# Designing a minibinder against Neisseria Tai4

Tai4 from Neisseria is an immunity protein that protects against an amidase toxin of the type VI secretion system. The site considered here lay on its helices and offered aromatic side chains, a stretch rich in glycine and alanine, and several polar and charged groups.

Target sequence: MKQMLSIFLLLAIYILPAHAQQDSLLERRKLLQNWGFSHCLYHFGEGKWLKEDVGAASGVYFQAGGHQAPAYQAIKKFINNAMINSKETDSQNNKLIFYKCLKIYNSNEYKRMIKKMDKYS

Starting binder, 67 residues: QIDVPVEDLSPAQRKQLLQFYRLSFGDDKDAEAALSDDDDSDDSEEEIEAKIKEGYKFWIAAQAVLQ

Here is the predicted structure of the unmutated complex.
């Protein structure tokens, strides 16, 4: 019983701080990832209402975020290139900006790019 | 945390907001300027003021949400 309590205490000392550090990393990644989606809609989207709303959202994710400026430029460049190379339109000539931005947001390539930005975090 | 009116911003706060604007909303030239400590952009003083004011608007709105 005393030996089991001692082992449990040692696990708590080393395991709990590692969980807190991982949670912080995952949160910073999510904030940068969401900033990128807001940028995509701001830059490629149309309409004053949308730009004001997603501009404010980018401010929320930027202020809460934990990355240095080079990360934001890299994500911006990645998204802009992905959007420029996307040629999809529907039969009614819609630009499908929301669809394309969300498709990039969910892509494995984007998630890998977010992980690469840890060096700026 | 910015808790002063836009006209009372410190030089450090002005630099912070200009960088925020350039990364979030600026064109390619702005994004390059945001990474440099030396502001070699072609922006006039009037253009820089406009960018700081736009950055301030979005920063303050976001700051209120995060409180």
């Amino acid at each position: 019983m005393k030996q089991m309590l001692s082992i449990f205490l040692l696990l708590a000392i080393y395991i709990l701080p590692a969980h807190a550090q991982q949670d912080s990393l995952l949160e910073r990644r999510k904030l940068l990832q969401n900033w990128g989606f807001s940028h995509c809609l701001y830059h490629f989207g149309e309409g004053k209402w949308l730009k004001e709303d997603v501009g404010a959202a980018s401010g929320v994710y930027f202020q809460a975020g934990g990355h240095q400026a080079p990360a934001y430029q890299a994500i911006k460049k990645f998204i802009n290139n992905a959007m420029i190379n996307s040629k999809e339109t529907d039969s009614q000539n819609n630009k499908l900006i929301f669809y394309k931005c969300l498709k990039i947001y969910n892509s494995n390539e984007y998630k890998r790019m977010i992980k690469k930005m840890d060096k700026y975090s | 945390q910015i808790d002063v009116p836009v006209e009372d911003l410190s030089p450090a706060q002005r630099k912070q907001l200009l960088q925020f604007y350039r990364l979030s909303f600026g064109d390619d030239k702005d994004a390059e300027a945001a990474l440099s400590d030396d502001d070699d952009s072609d922006d006039s003083e009037e253009e820089i003021e406009a960018k700081i004011k736009e950055g301030y608007k979005f920063w303050i709105a976001a700051q209120a949400v995060l409180q």

All structures were computed, and every effect described was judged from the modelled interface, with nothing measured experimentally.

At the start, F20, L23 and F25 on the binder's first helix lay against the target around G55, G59 and F62. L35 on its second helix rested on the target's A69, P70 and Q73, while its third helix ran along the target from E52 to A64. Each variant was made from the best design so far, called the parent, and compared with it.

## The first helix and the surface around the target's F62

The first variant changed F to L at position 25, where the binder's ring had packed against the target's Y42 and G55. The mutation was predicted to be highly damaging, and the model could not place the binder with confidence. The starting interface may have depended on the broad surface of that ring.

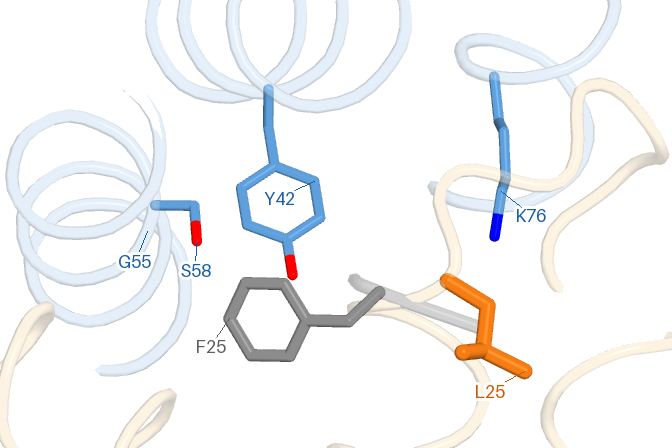
F to L at position 25, laid onto the parent's pose, with the old side chain in gray, the new one in orange and the target's Y42, G55, S58 and K76 in blue. Throughout, dashed lines are the polar contacts of just the one model drawn; only those that persist from model to model count as bonds in the text.

The next variant combined F to M at position 20 with E to K at position 32. The binder's F20 had covered the target's G59 and F62, whereas its E32 only grazed the target's Q73. The result was a large predicted loss, again without a reliable binding arrangement. Flexible methionine may have been a poor substitute for a flat ring, or lysine may have been repelled by the target's lysines, but the two effects could not be separated.

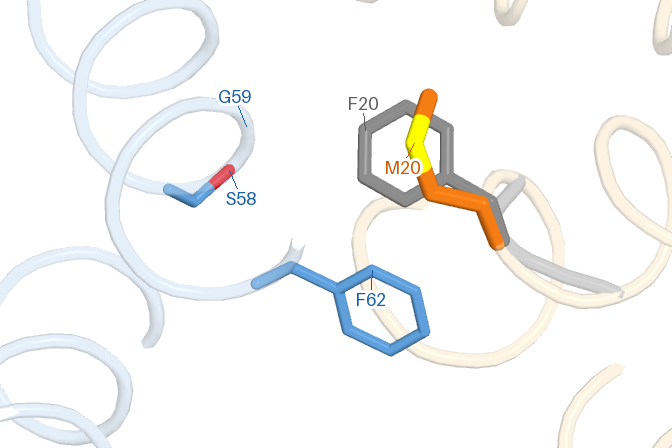
F to M at position 20, with the target's S58, G59 and F62.

S to W at position 24 replaced a serine that lightly touched the target's W35, H39, Y42, S58, F62 and K76. This variant was predicted to bind far worse. No dependable model of the complex emerged, plausibly because so enclosed a position had no room for tryptophan.

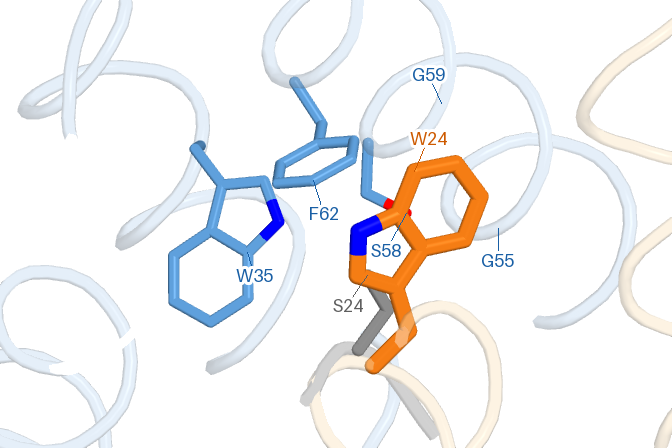
S to W at position 24, with the target's W35, G55, S58, G59 and F62.

The same serine was then changed from S to V at position 24, together with A to G at position 62, where the binder's alanine had sat on the target's G59 and V60. The modelled interaction got stronger, and this variant became the parent. The binder's V24 packed against the target's W35 and F62, while its G62 made only light contact. The binder's F25 also reached the target's S58 and its W59 gained a hydrogen bond to the target's Q63, although its R22 lost a backbone hydrogen bond to the target's K76. Valine may have suited the aromatic hollow, and glycine may have let the third helix settle differently; neither was tested alone.

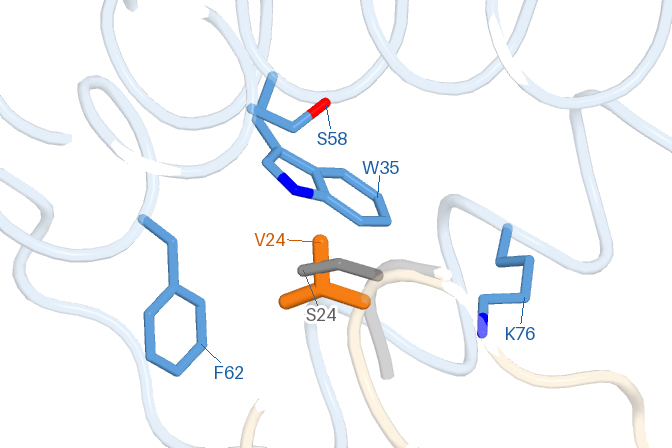
S to V at position 24, with the target's W35, S58, F62 and K76.

## Binder rings over the target's G55 and G59

F to I at position 58 removed a ring on the binder's third helix that had spread across the target's Y42, E52, G55 and A56. It was expected to give a much weaker binder. Isoleucine merely brushed the target's G59 and Q63, and the binder's L23, V24 and F25 each lost some packing, though V24 picked up the target's S58. Glycine and alanine leave a shallow surface on a helix, which a flat ring probably covered better than a short, branched side chain could.

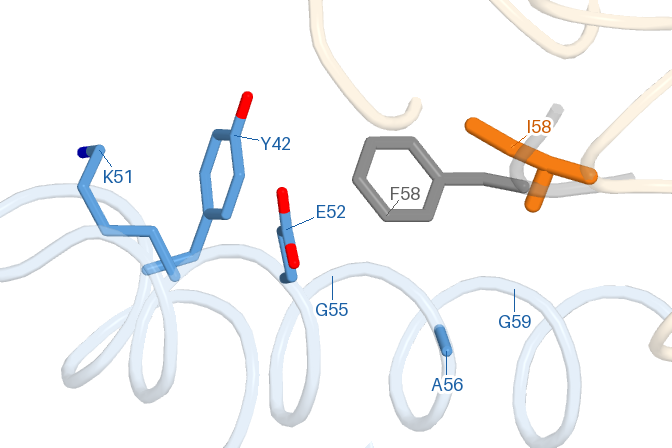
F to I at position 58, with the target's Y42, K51, E52, G55, A56 and G59.

Another variant paired F to L at position 20 with E to L at position 32. The binder's F20 lay on the target's G59 and F62, and its E32 had no consistent contact in this parent. The modelled interaction got much weaker. The binder's L20 kept the target's F62 but no longer covered G59, and its L32 found no steady partner. Packing by the binder's L23 and F25 thinned, and its W59 lost the recently gained hydrogen bond. Loss of the ring was the likelier cause, although it was not isolated.

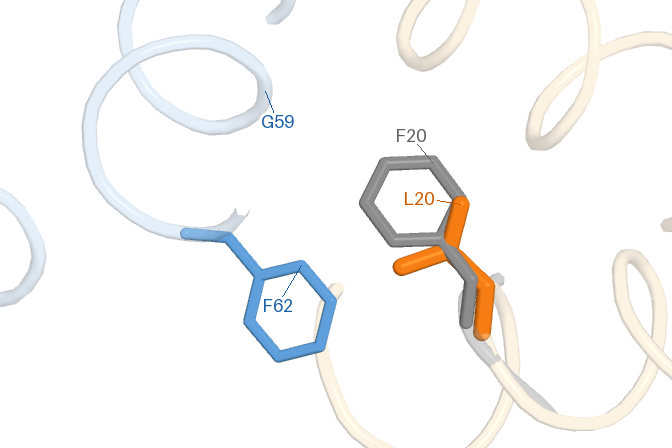
F to L at position 20, with the target's G59 and F62.

## The edges near the target's Q73 and E52

A to G at position 31 came with E to I at position 54. The binder's alanine had made glancing contact with the target's Q73 and K76, and its glutamate had sat close to the target's like-charged E52. The pair was predicted to be advantageous and was carried forward. The binder's G31 still touched the same residues lightly, and its I54 just reached the target's Y42. The binder's R22 regained its backbone hydrogen bond to the target's K76, and its D28 formed hydrogen bonds to the target's Q73, through backbone, and N80. Relief of charge repulsion and a closer approach of the second helix were both plausible explanations.

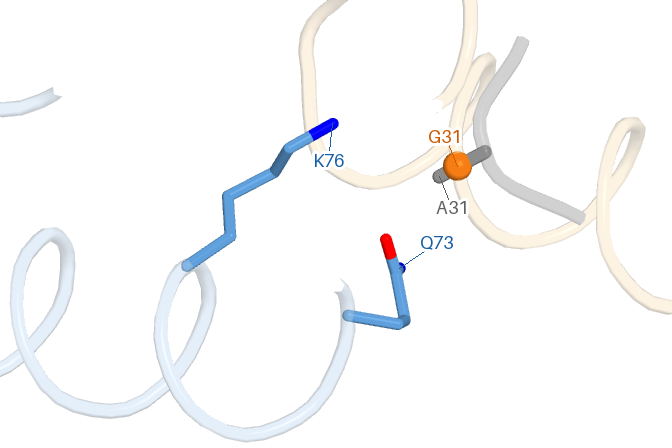
A to G at position 31, with the target's Q73 and K76.

## Positions 24, 25 and 59 at the centre of the interface

V to A at position 24 was combined with W to Q at position 59. The binder's valine had packed on the target's W35 and F62, and its tryptophan had lain against the target's F62 and Q63, hydrogen bonding to the latter. A large loss was predicted. The binder's A24 only skimmed the target's W35, H39 and S58, while its Q59 kept packing and a backbone hydrogen bond with the target's Q63 but lost F62. The binder's D28 also let go of the target's N80, and its L66 of the target's V60. Both mutations took nonpolar surface away from the target's F62, so either could have contributed.

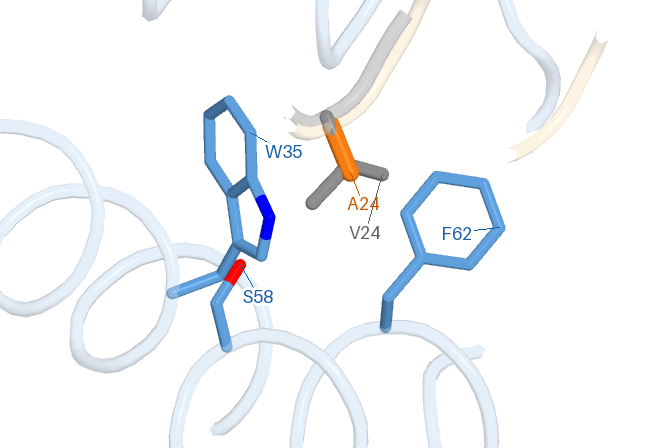
V to A at position 24, with the target's W35, S58 and F62.

F to L at position 25 was then made in the current parent, where the ring contacted the target's Y42, G55 and S58. This time the variant was predicted to bind better, and it became the parent. The binder's L25 packed only on the target's Y42, but its neighbour V24 gained a backbone hydrogen bond to the target's W35. The smaller side chain may have let the end of the first helix seat more closely. Since the identical mutation had been highly damaging in the starting model, its effect evidently depended on the mutations acquired in between.

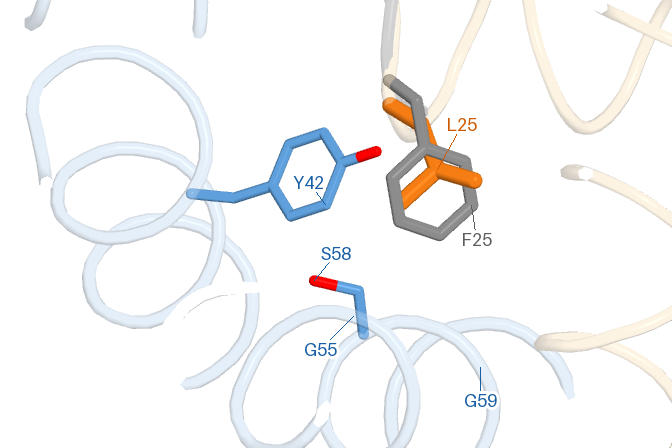
F to L at position 25, with the target's Y42, G55, S58 and G59.

The following variant carried V to G at position 24 and E to A at position 32. The binder's V24 had packed on the target's W35, S58 and F62, besides its backbone bond to W35. Its E32 by now packed against and hydrogen bonded to the target's Q73, and formed a salt bridge with K77. The mutations were predicted to be tolerated, with little change either way, and the parent was kept. The binder's G24 made backbone hydrogen bonds to the target's W35 and S58, its F20 gained packing on S58, and its A32 barely reached the target's Q73. The new contacts may have offset those lost, and neither valine nor glutamate appeared essential here.

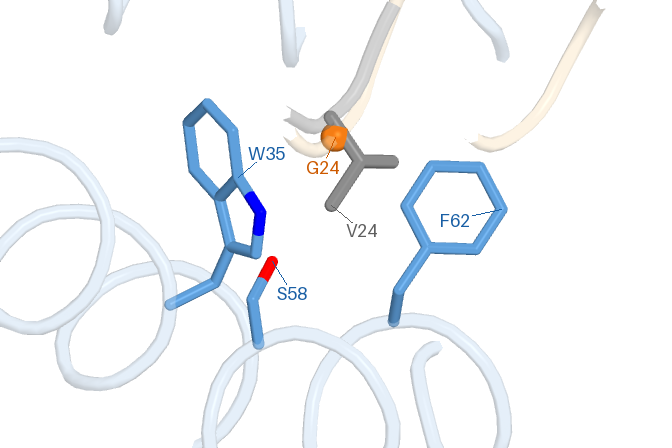
V to G at position 24, with the target's W35, S58 and F62.

W to T at position 59, made alone, removed the binder's indole ring from the target's F62 and Q63. The variant was expected to be a far weaker binder. Threonine retained only the backbone hydrogen bond to the target's Q63, and the binder's V24 lost its bond to the target's W35. Tryptophan's combination of a broad face and a hydrogen bond donor probably suited this aromatic and amide pair. Its loss might also have explained much of the earlier result with glutamine.

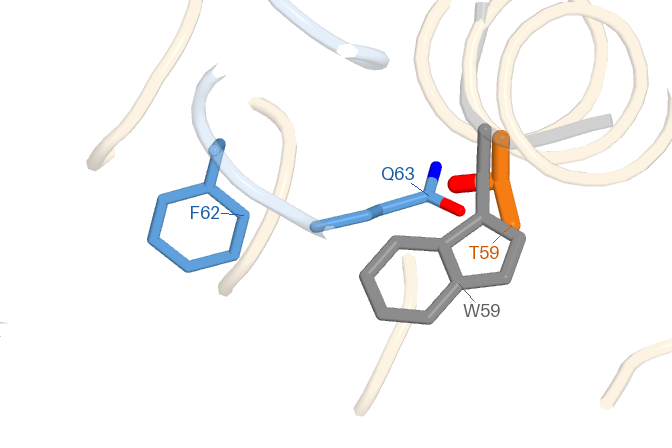
W to T at position 59, with the target's F62 and Q63.

## Nonpolar contacts around the target's V60 and A69

D to Q at position 27 was paired with L to V at position 66. The binder's D27, in a loop, had made a backbone hydrogen bond to the target's K76, and its L66 had rested on the target's V60, Q63 and A64. The modelled interaction got weaker. The binder's Q27 kept the backbone bond and added packing on the target's H43, but its V66 no longer reached the target's A64. Valine may have been too short, or the loss of a negative charge near the target's K76 may have mattered.

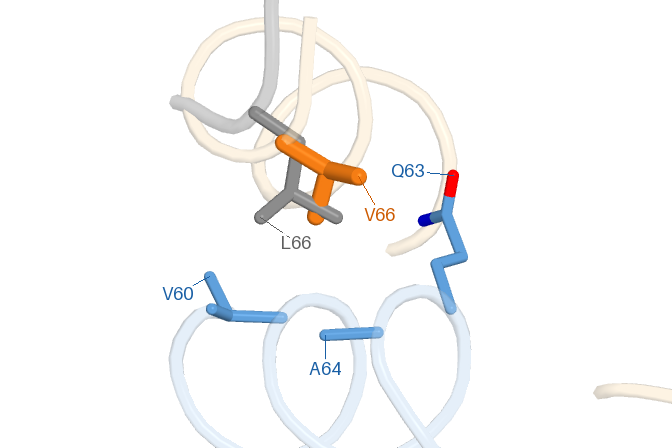
L to V at position 66, with the target's V60, Q63 and A64.

F to R at position 20 and L to F at position 35 altered two nonpolar contacts together. The binder's F20 had covered the target's G59 and F62, and its L35 had fitted against the target's A69, P70 and Q73. The combination was predicted to be severely damaging and left the binder's placement uncertain. Burying arginine's charge could have been costly, as could crowding a ring into the space that leucine had filled.

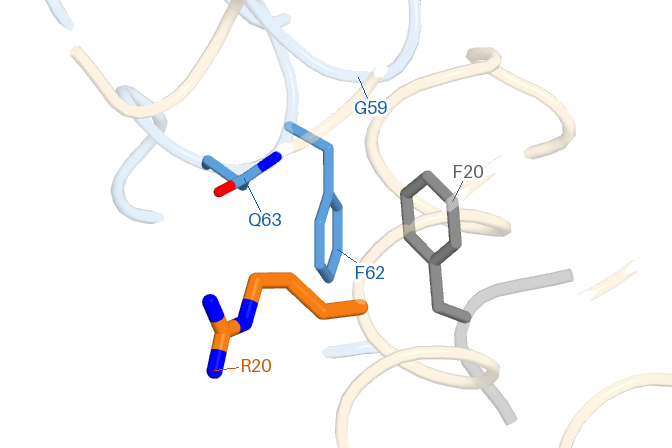
F to R at position 20, laid onto the parent's pose, with the target's G59, F62 and Q63.

R to N at position 22 accompanied L to F at position 66. The binder's arginine had engaged the target's K76 through a backbone hydrogen bond, and its leucine had spanned the target's V60, Q63 and A64. This variant was predicted to bind worse. The binder's N22 preserved the backbone bond, while its F66 packed on the target's V60 and A64 but missed Q63. The binder's V24 also lost its bond to the target's W35. The ring may have fitted less snugly, though asparagine, which favors helices less than arginine does, could have disturbed the first helix.

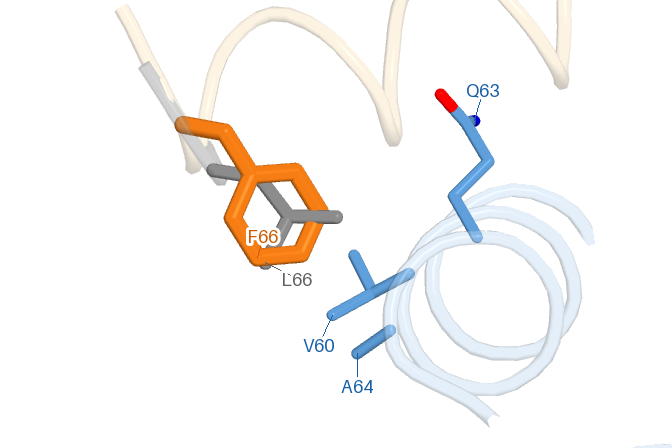
L to F at position 66, with the target's V60, Q63 and A64.

A to L at position 61 was tried with L to Q at position 66. The binder's A61 had packed on the target's A56, and its L66 on the patch formed by the target's V60, Q63 and A64. The outcome was a predicted loss. The binder's L61 still contacted the target's A56, whereas its Q66 traded the packing for a hydrogen bond to the backbone of the target's V60. The binder's own Q63 also gained a backbone hydrogen bond to the target's Q63. These polar contacts probably did not repay the lost nonpolar burial, although the larger residue at position 61 could have shared responsibility.

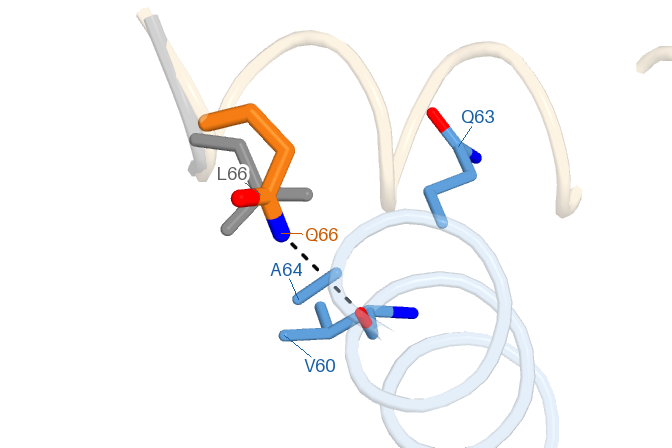
L to Q at position 66, with the target's V60, Q63 and A64.

G to Q at position 31 was combined with L to T at position 35. The binder's glycine had only brushed the target's Q73 and K76, while its leucine had packed on the target's A69, P70 and Q73. The modelled interaction got much weaker. The binder's Q31 now pressed against the target's Q73 and K76, but its T35 scarcely touched A69 and Q73. Backbone hydrogen bonds from the binder's V24, D27 and D28 to the target's W35, K76 and Q73, respectively, disappeared. Glutamine may have held the second helix away, and threonine may have been too small and polar to anchor it.

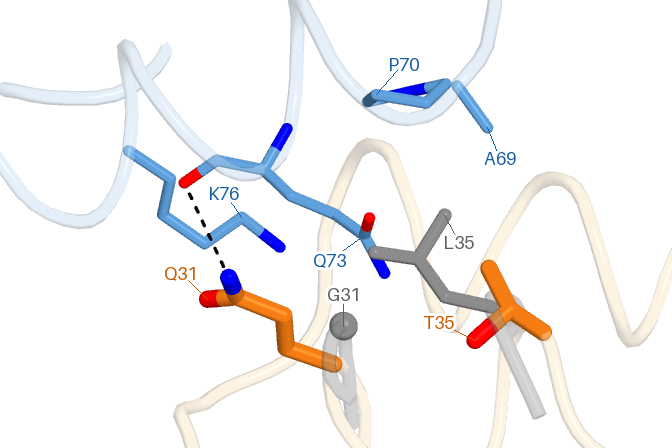
G to Q at position 31 and L to T at position 35, with the target's A69, P70, Q73 and K76.

## The resulting design

The best design carried S to V at position 24, F to L at position 25, A to G at position 31, E to I at position 54 and A to G at position 62. It was predicted to bind far better than the starting design, and its interface was modelled with confidence.

Final binder sequence: QIDVPVEDLSPAQRKQLLQFYRLVLGDDKDGEAALSDDDDSDDSEEEIEAKIKIGYKFWIAGQAVLQ

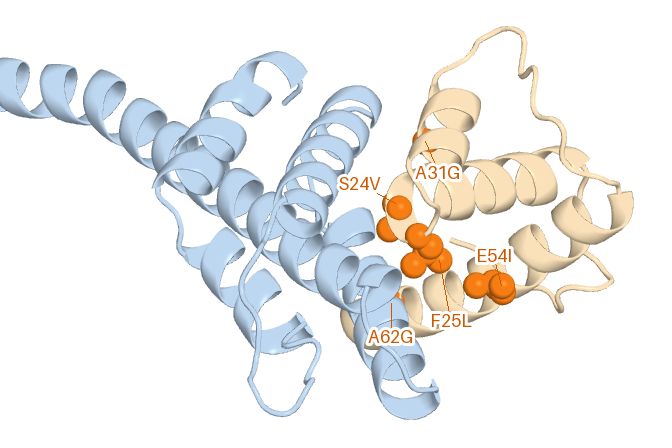
The whole final complex, with the target in pale blue, the binder in pale orange and the side chains that differ from the start as orange spheres.

## What Tai4 wants from a binder

The predictions favored aromatic side chains over the target's glycine-rich helix and its F62. Single mutations supported the binder's F58, spread over the target's Y42, E52, G55 and A56, and its W59, against the target's F62 and Q63. The binder's F20, over the target's G59 and F62, also appeared important, although it was only replaced in pairs. Leucine was favored at binder positions 35 and 66, against the target's A69 and P70 and its V60 and A64, respectively, again on evidence from paired mutations.

Elsewhere the models favored leaving room for backbone hydrogen bonds to the target's W35, Q73 and K76. Binder position 24 accommodated valine or glycine, and position 25 preferred leucine only after other mutations were in place. Glycines at positions 31 and 62 and an uncharged residue at position 54 each arrived as part of a predicted gain. The binder's L23 remained on the target's F62, A69 and Y72, and its K57 paired with the target's E52, but neither was varied.

The predictions argued against tryptophan at position 24 and against smaller, nonaromatic replacements at positions 58 and 59. More tentatively, they discouraged losing the ring at position 20, adding bulk at position 31, putting polar residues at positions 35 and 66, and placing a negative charge beside the target's E52.